# Editing a nanobody against a DUF1311 protein

The target was a DUF1311 domain-containing protein from Alphaproteobacteria, possibly a single domain of it. Its binding site was mostly helical, with a hydrophobic patch, a short loop and several acidic side chains.

Target sequence: MLLPRVLAAGAPVWNCADPQVQQEIHRADKALNAQWKLASEEMKRRDERDGKPMDGRSGHMATPLAAQRAWLKLRDAHCQLDGYLFRAGSMEPLIVATCRTSLTEARTKQLQDLIEQQ

Starting nanobody: QVQLQESGGGSVQAGGSLTLSCAASGYTSSRSISGWFRQAPGKENEGVAAIYNGGGAETYADSVKGRFTISRDNAKDTVYLRMNSLKPEDTAIYYCASRQFSSGKGSAKTYWGQGTQVTVSS

Folding the sequences together gives this model.
Amino acid sequence: MLLPRVLAAGAPVWNCADPQVQQEIHRADKALNAQWKLASEEMKRRDERDGKPMDGRSGHMATPLAAQRAWLKLRDAHCQLDGYLFRAGSMEPLIVATCRTSLTEARTKQLQDLIEQQ
Amino acid sequence: QVQLQESGGGSVQAGGSLTLSCAASGYTSSRSISGWFRQAPGKENEGVAAIYNGGGAETYADSVKGRFTISRDNAKDTVYLRMNSLKPEDTAIYYCASRQFSSGKGSAKTYWGQGTQVTVSS
């Protein structure tokens, strides 16, 4: 299993071929992956510092990875739904693509906030 | 809350030109998509053109590509649709739309104008 890195999807974003839109998606995915690495490293440090939890849980890493994988699935599904609501024209591919960028940037901030406070 | 006001509609002969404007009030500069939809009598709503405010990406319906141009003036919070080589089948009520994404929340809301009539006669 690839320890603690969650790669942003390599699959093309929903049919919006515009290079500027694709560049923004790629930039957001890259920032998310970098922030995920920081969050994963911090959770590993907390596991090493704190040892095994007294309640028998897997420690700090198992839940954040599961959450990140679930979040990726939700992002893609939600953005397909968002674009579908405008399906009768030119707006759909742009909505799907910008939705993915927006949600990815929001998640990066969530991961940043997660590790800033103990 | 965002309010949108369309203007520039009217009647024109086939082959003529019109420019529609959509002035927005009540919102600040943010990542958003602005667009134009149209509805002819008895027909479904059709997306005509859209522009992404963050990077300026533009998309168009195939039926208007090469004839219509969408643009945005961020200083005035106004989106334009320049319509050239108009055809009778372009006759419709044209609606401006703006989709605003909430910073840090990942949610979005779409606002609509009241519409402006465009009539193209043969």

The patch comprised target Phe86, Met91, Leu94, Ile95 and Thr98, and the acids included Asp18, Glu24, Asp82 and Glu105. Numbering runs sequentially along each chain rather than by an antibody scheme. All structures and binding outcomes here were predicted by computation, and none was measured. Each design was made from the best one so far, called the incumbent.

Design 1. Thr59Tyr/Arg99Asn changed the binder loops CDR2 and CDR3. Thr59 had hydrogen-bonded to the backbone of target Ser90 and touched Leu94, while Arg99 had formed a salt bridge with target Asp82 and lain against Phe86 and Ile95. The variant's predicted binding underperformed the incumbent's. No reliable pose emerged, and either the lost charge or the bulky tyrosine could have been responsible.

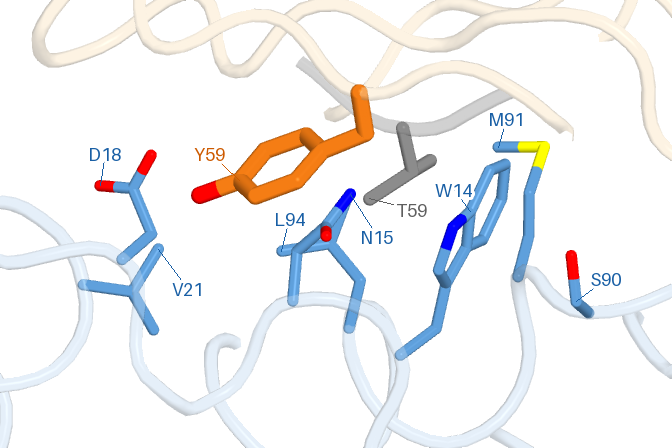
Thr59Tyr, with the old side chain in gray, the new one in orange and target residues, including Ser90, Met91 and Leu94, in blue. In every panel, a dashed line is a polar contact in that particular model; a bond that most other predictions lack is treated as absent in the text.

Design 2. Ser30Lys replaced a CDR1 serine that had no consistent target contact. Under this edit, the modelled interface became neither stronger nor weaker. The lysine found no lasting partner either, suggesting that its charge was poorly placed to use the target's acids. The incumbent stayed.

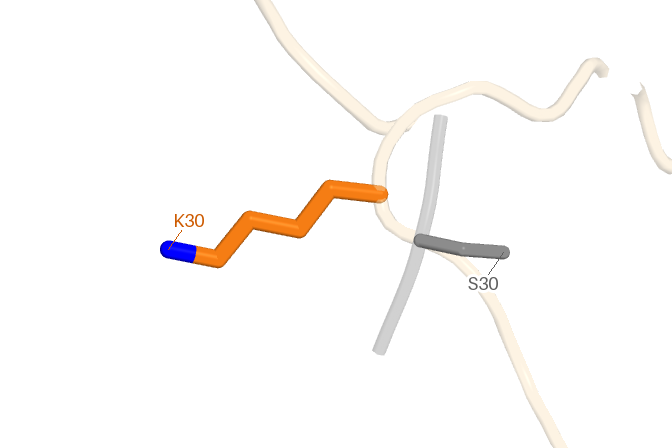
Ser30Lys, with the old binder laid onto the new pose and no target residue near enough to draw.

Design 3. Ser34Leu/Tyr52Ala altered a CDR1 serine without steady contacts and a CDR2 tyrosine that had hydrogen-bonded to target Glu24 and rested on Leu94 and Thr98. The complex was predicted to hold about as before, and neither edit was kept. Leu34 stayed off the target, and Ala52 only grazed Leu94. Binder Arg31 picked up target Thr101, while binder Ile33 lost Met91. Despite its contacts, the tyrosine appeared dispensable.

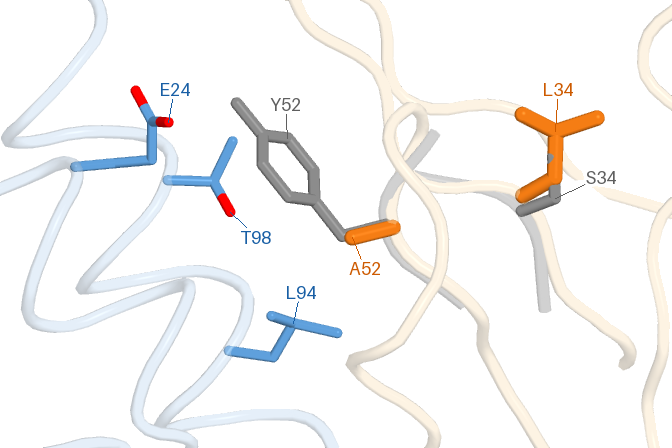
Ser34Leu/Tyr52Ala with target Glu24, Leu94 and Thr98.

Design 4. Ile33Val trimmed one carbon from a CDR1 residue seated on target Met91, Leu94, Ile95 and Thr98. Binding was expected to increase, and this became the incumbent. Valine kept the same partners. Binder Phe101 now reached target Ile95, and hydrogen bonds involving backbone joined binder Ala50 to target Ser90 and binder Ser102 to target Ser102. The smaller side chain may have let the neighbouring loops settle closer.

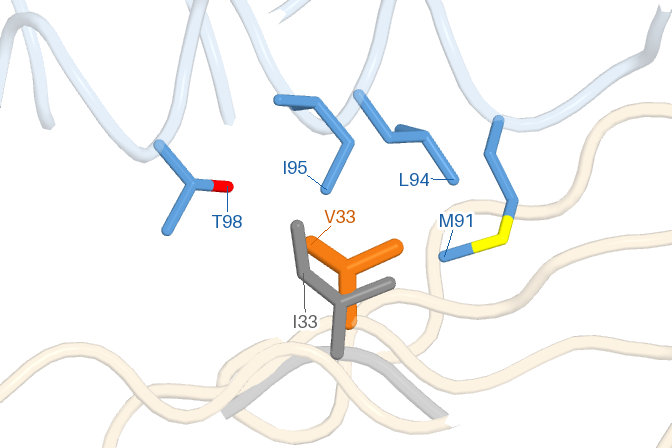
Ile33Val with target Met91, Leu94, Ile95 and Thr98.

Design 5. Arg31Leu removed a CDR1 arginine that had formed salt bridges with target Glu24 and Glu105 and touched Thr98 and Ser102. Predicted binding fell far short of the incumbent's. The variant could not be placed with confidence, plausibly because leucine offered the glutamates neither charge nor hydrogen bonds.

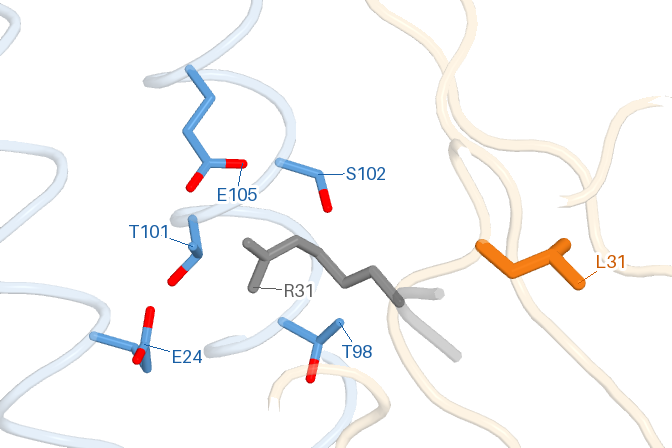
Arg31Leu with target Glu24, Thr98, Thr101, Ser102 and Glu105.

Design 6. Thr110Ile changed a CDR3 threonine that had leaned on target Phe86. Under this edit, the computed interface became much weaker, with no dependable pose. Isoleucine might seem a natural partner for an aromatic ring, but it may have been too large here, or the threonine hydroxyl may have helped shape the loop.

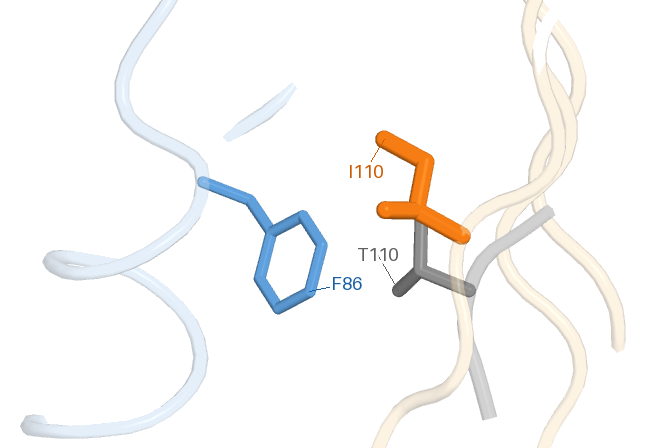
Thr110Ile with target Phe86.

Design 7. Gly55Asp/Gly106Asn replaced a CDR2 glycine that had brushed target Gln20 and a CDR3 glycine that had skimmed target Ser102, Leu103 and Ala106. Owing to the pair, the modelled complex weakened. Asp55 met Gln20 but lay near the like-charged target Asp18, while Asn106 rested on Leu103. Repulsion was a plausible cause, although lost glycine flexibility could also have contributed.

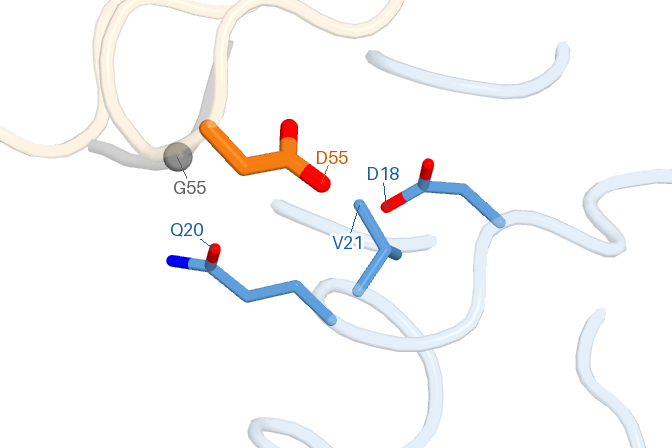
Gly55Asp with target Asp18, Gln20 and Val21.

Design 8. Val33Ala further shortened the binder side chain lying on target Met91, Leu94, Ile95 and Thr98. Binding was expected to drop sharply relative to the incumbent, and the pose was uncertain. Position 33 seemed to have a preferred size, with isoleucine somewhat large and alanine too small to cover the patch.

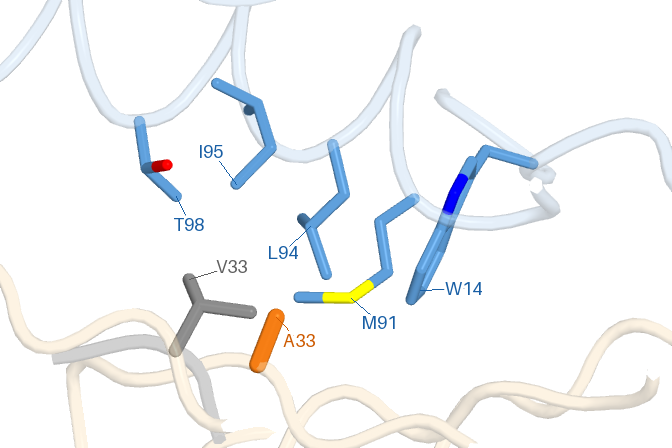
Val33Ala with target Trp14, Met91, Leu94, Ile95 and Thr98.

Design 9. Arg31Thr/Ser102Asn exchanged the arginine bridging target Glu24 and Glu105, along with the CDR3 serine that shared a backbone hydrogen bond with target Ser102. The variant's predicted binding greatly underperformed the incumbent's, and no trustworthy pose resulted. This echoed Arg31Leu and pointed to the lost salt bridges, though Ser102Asn was never tested alone.

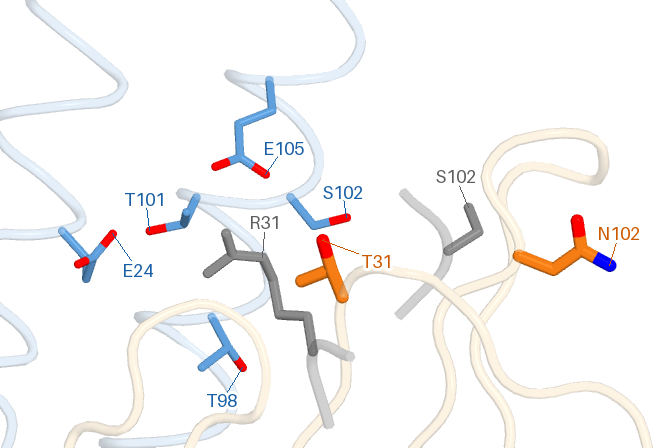
Arg31Thr/Ser102Asn with target Glu24, Thr98, Thr101, Ser102 and Glu105.

Design 10. Tyr52Asp/Arg99Gln replaced the tyrosine touching target Val21, Glu24, Leu94 and Thr98 and the arginine paired with target Asp82. Under these edits, the predicted interface became far weaker, leaving the binder's placement unresolved. Removing the tyrosine had been tolerated earlier, so the likelier causes were the missing arginine, a new acid near Glu24, or both.

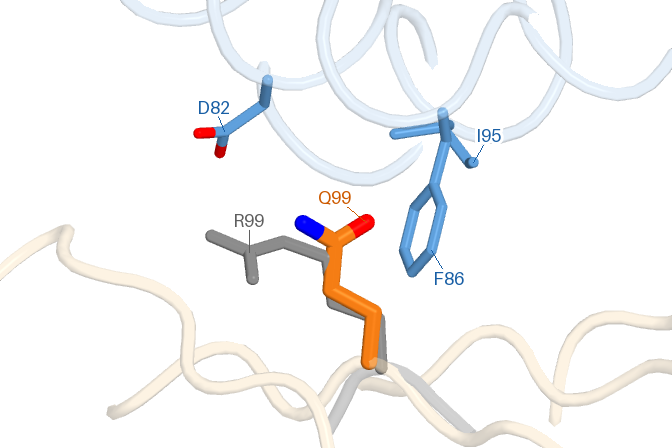
Arg99Gln with target Asp82, Phe86 and Ile95.

Design 11. Phe101His/Thr110Ile altered CDR3, where Phe101 had covered target Ile95, Thr98, Cys99 and Ser102, and Thr110 had met Phe86. Owing to these edits, the computed complex weakened greatly and had no convincing pose. Thr110Ile had already been very costly alone, so the effect of the more polar histidine ring remained unknown.

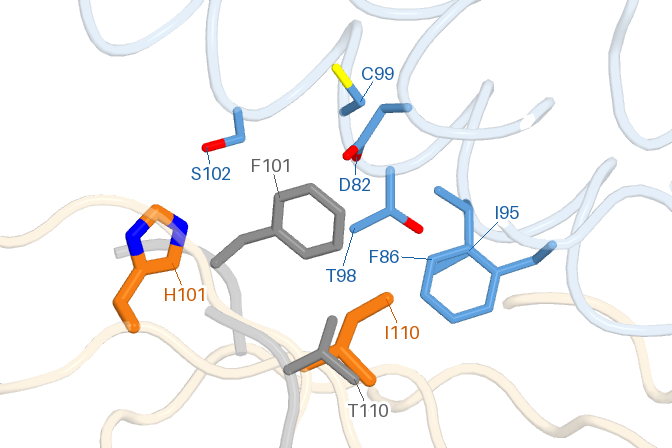
Phe101His/Thr110Ile, laid onto the earlier design's pose, with target residues including Phe86, Ile95 and Thr98.

Design 12. Gly104Asp put an acid at a CDR3 position that had only grazed target Ala106. Binding was expected to increase, and the edit joined Ile33Val in the incumbent. Asp104 formed a salt bridge with target Lys109, and binder Ser103 gained a hydrogen bond to target Glu105. The acid probably suited this basic spot on an otherwise acidic site, and it may also have steadied the loop.

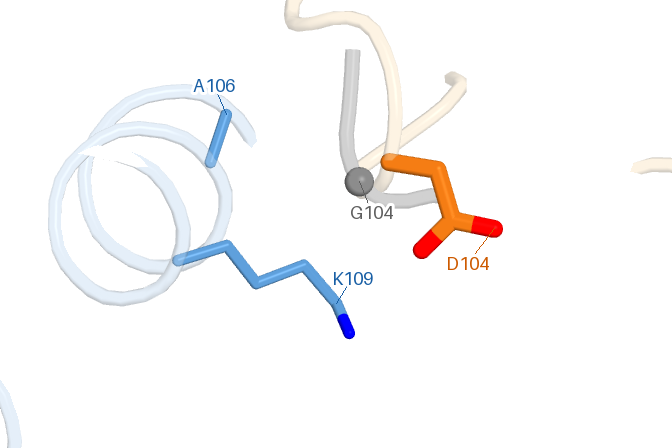
Gly104Asp with target Ala106 and Lys109.

Design 13. Tyr52Thr shrank the residue that had hydrogen-bonded to target Glu24 and touched Val21 and Thr98. Predicted binding paralleled the incumbent's, so tyrosine stayed. Thr52 met target Leu94, and binder Arg31 pressed against target Glu105. Backbone hydrogen bonds from binder Gly54 to target Gln20 and between the two chains' Ser102 residues disappeared, as did the salt bridge of binder Asp104. None of these seemed essential.

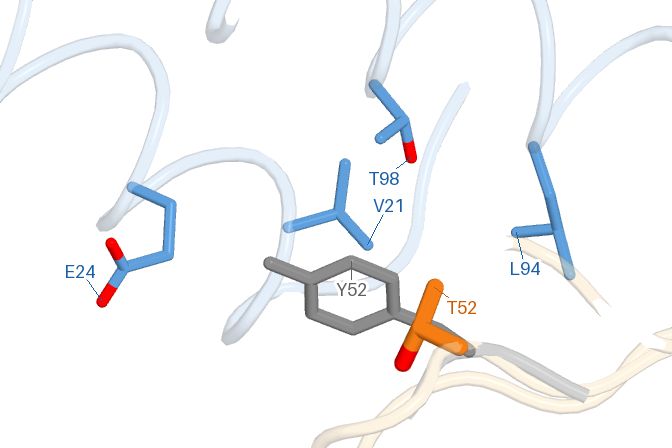
Tyr52Thr with target Val21, Glu24, Leu94 and Thr98.

Design 14. Ala50Gly/Gly55Val changed CDR2, where Ala50 had rested on target Met91 and Gly55 had brushed Gln20. Owing to the pair, the modelled complex strengthened, and both edits were carried forward. Gly50 made a backbone hydrogen bond to target Ser90, and Val55 nestled against target Gln20 and Glu24. Binder Gly54 lost its bond to Gln20, and binder Asp104 lost its salt bridge. A closer approach to the target loop or valine's uncharged packing could have explained the gain.

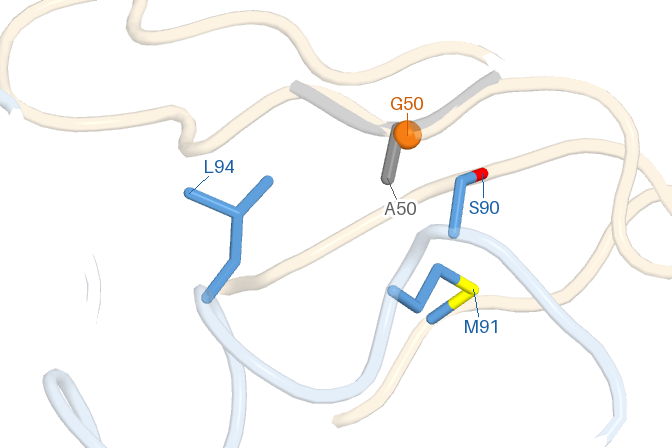
Ala50Gly with target Ser90, Met91 and Leu94.

Design 15. Lys105Phe replaced a CDR3 lysine that had scarcely reached target Ala106. Binding was expected to decrease relative to the incumbent. The ring only skimmed target Leu103, Ala106 and Gln110. Binder Ser103 lost its hydrogen bonds to target Ser102 and Glu105, and binder Val55 traded target Glu24 for Val21. Phenylalanine probably disturbed the loop without finding a pocket in return.

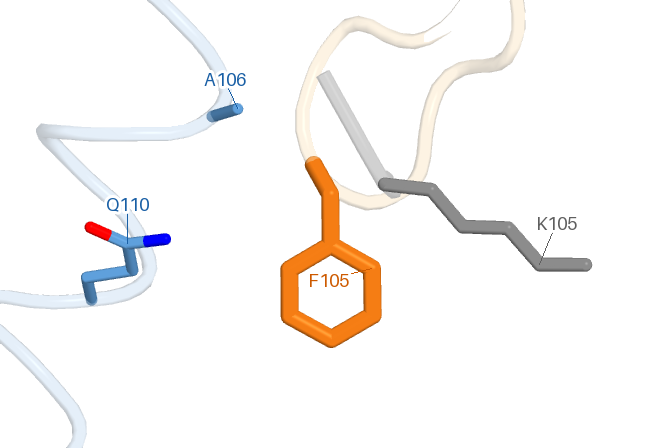
Lys105Phe with target Ala106 and Gln110.

Design 16. Gly50Ala/Tyr52Thr changed the glycine bonded to target Ser90 and the tyrosine contacting target Glu24, Leu94 and Thr98. Under these edits, the predicted interface became neither stronger nor weaker, and the incumbent stayed. Ala50 returned to target Met91, Thr52 touched Leu94, and the bond between the two Ser102 residues was lost. This hinted that Val55 mattered more than Gly50 in design 14, though neither was isolated.

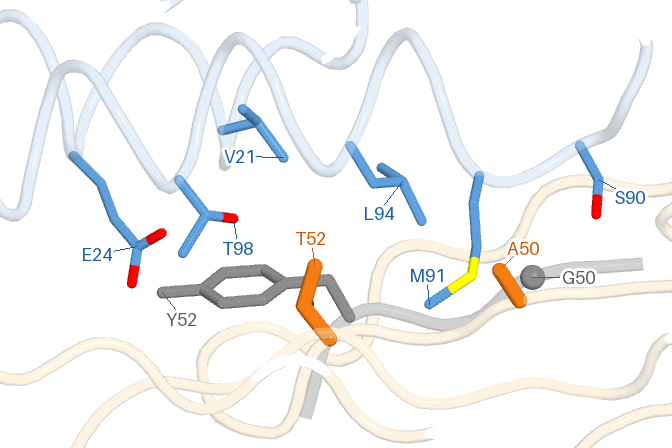
Gly50Ala/Tyr52Thr with target residues including Glu24, Ser90, Met91 and Leu94.

The best overall was design 14, carrying Ile33Val/Ala50Gly/Gly55Val/Gly104Asp. Its predicted binding was far better than the starting nanobody's, and its interface was modelled with moderate confidence.

Final nanobody: QVQLQESGGGSVQAGGSLTLSCAASGYTSSRSVSGWFRQAPGKENEGVAGIYNGVGAETYADSVKGRFTISRDNAKDTVYLRMNSLKPEDTAIYYCASRQFSSDKGSAKTYWGQGTQVTVSS

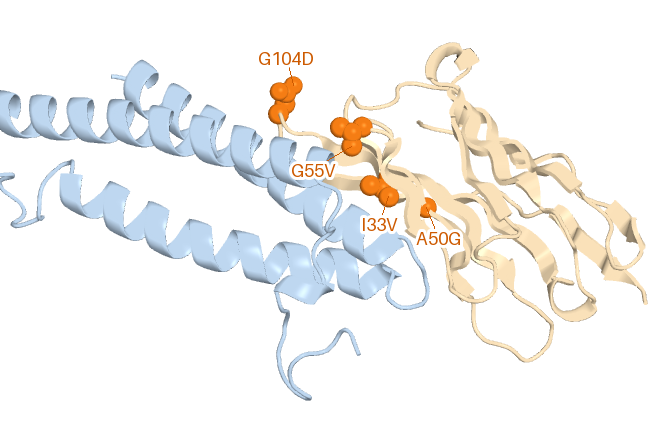
The final complex, with the target in pale blue, the binder in pale orange and side chains that differ from the start as orange spheres.

For this target, the predictions favored a snug cover over the hydrophobic patch, flanked by well-placed positive charges. Binder Val33, Phe37, Phe101 and Thr110 supplied the cover, with valine the best size tried at 33. Binder Arg31 paired with target Glu24 and Glu105, and binder Arg99 with Asp82, although Arg99 was only changed alongside other edits. Binder Gly47, Ala49, Gly50 and Thr59 held the target loop at Ala88 and Ser90 through hydrogen bonds involving backbone.

At the edges, the predictions favored aspartate at binder position 104, even though its salt bridge did not persist, and valine at 55 together with glycine at 50. Position 52 accepted tyrosine, threonine or alanine. The predictions argued against removing Arg31, shrinking 33 to alanine, or placing isoleucine at 110 or phenylalanine at 105. Less certainly, because the edits came in pairs, they also argued against losing Arg99 or putting acids at 52 and 55, near the target's own.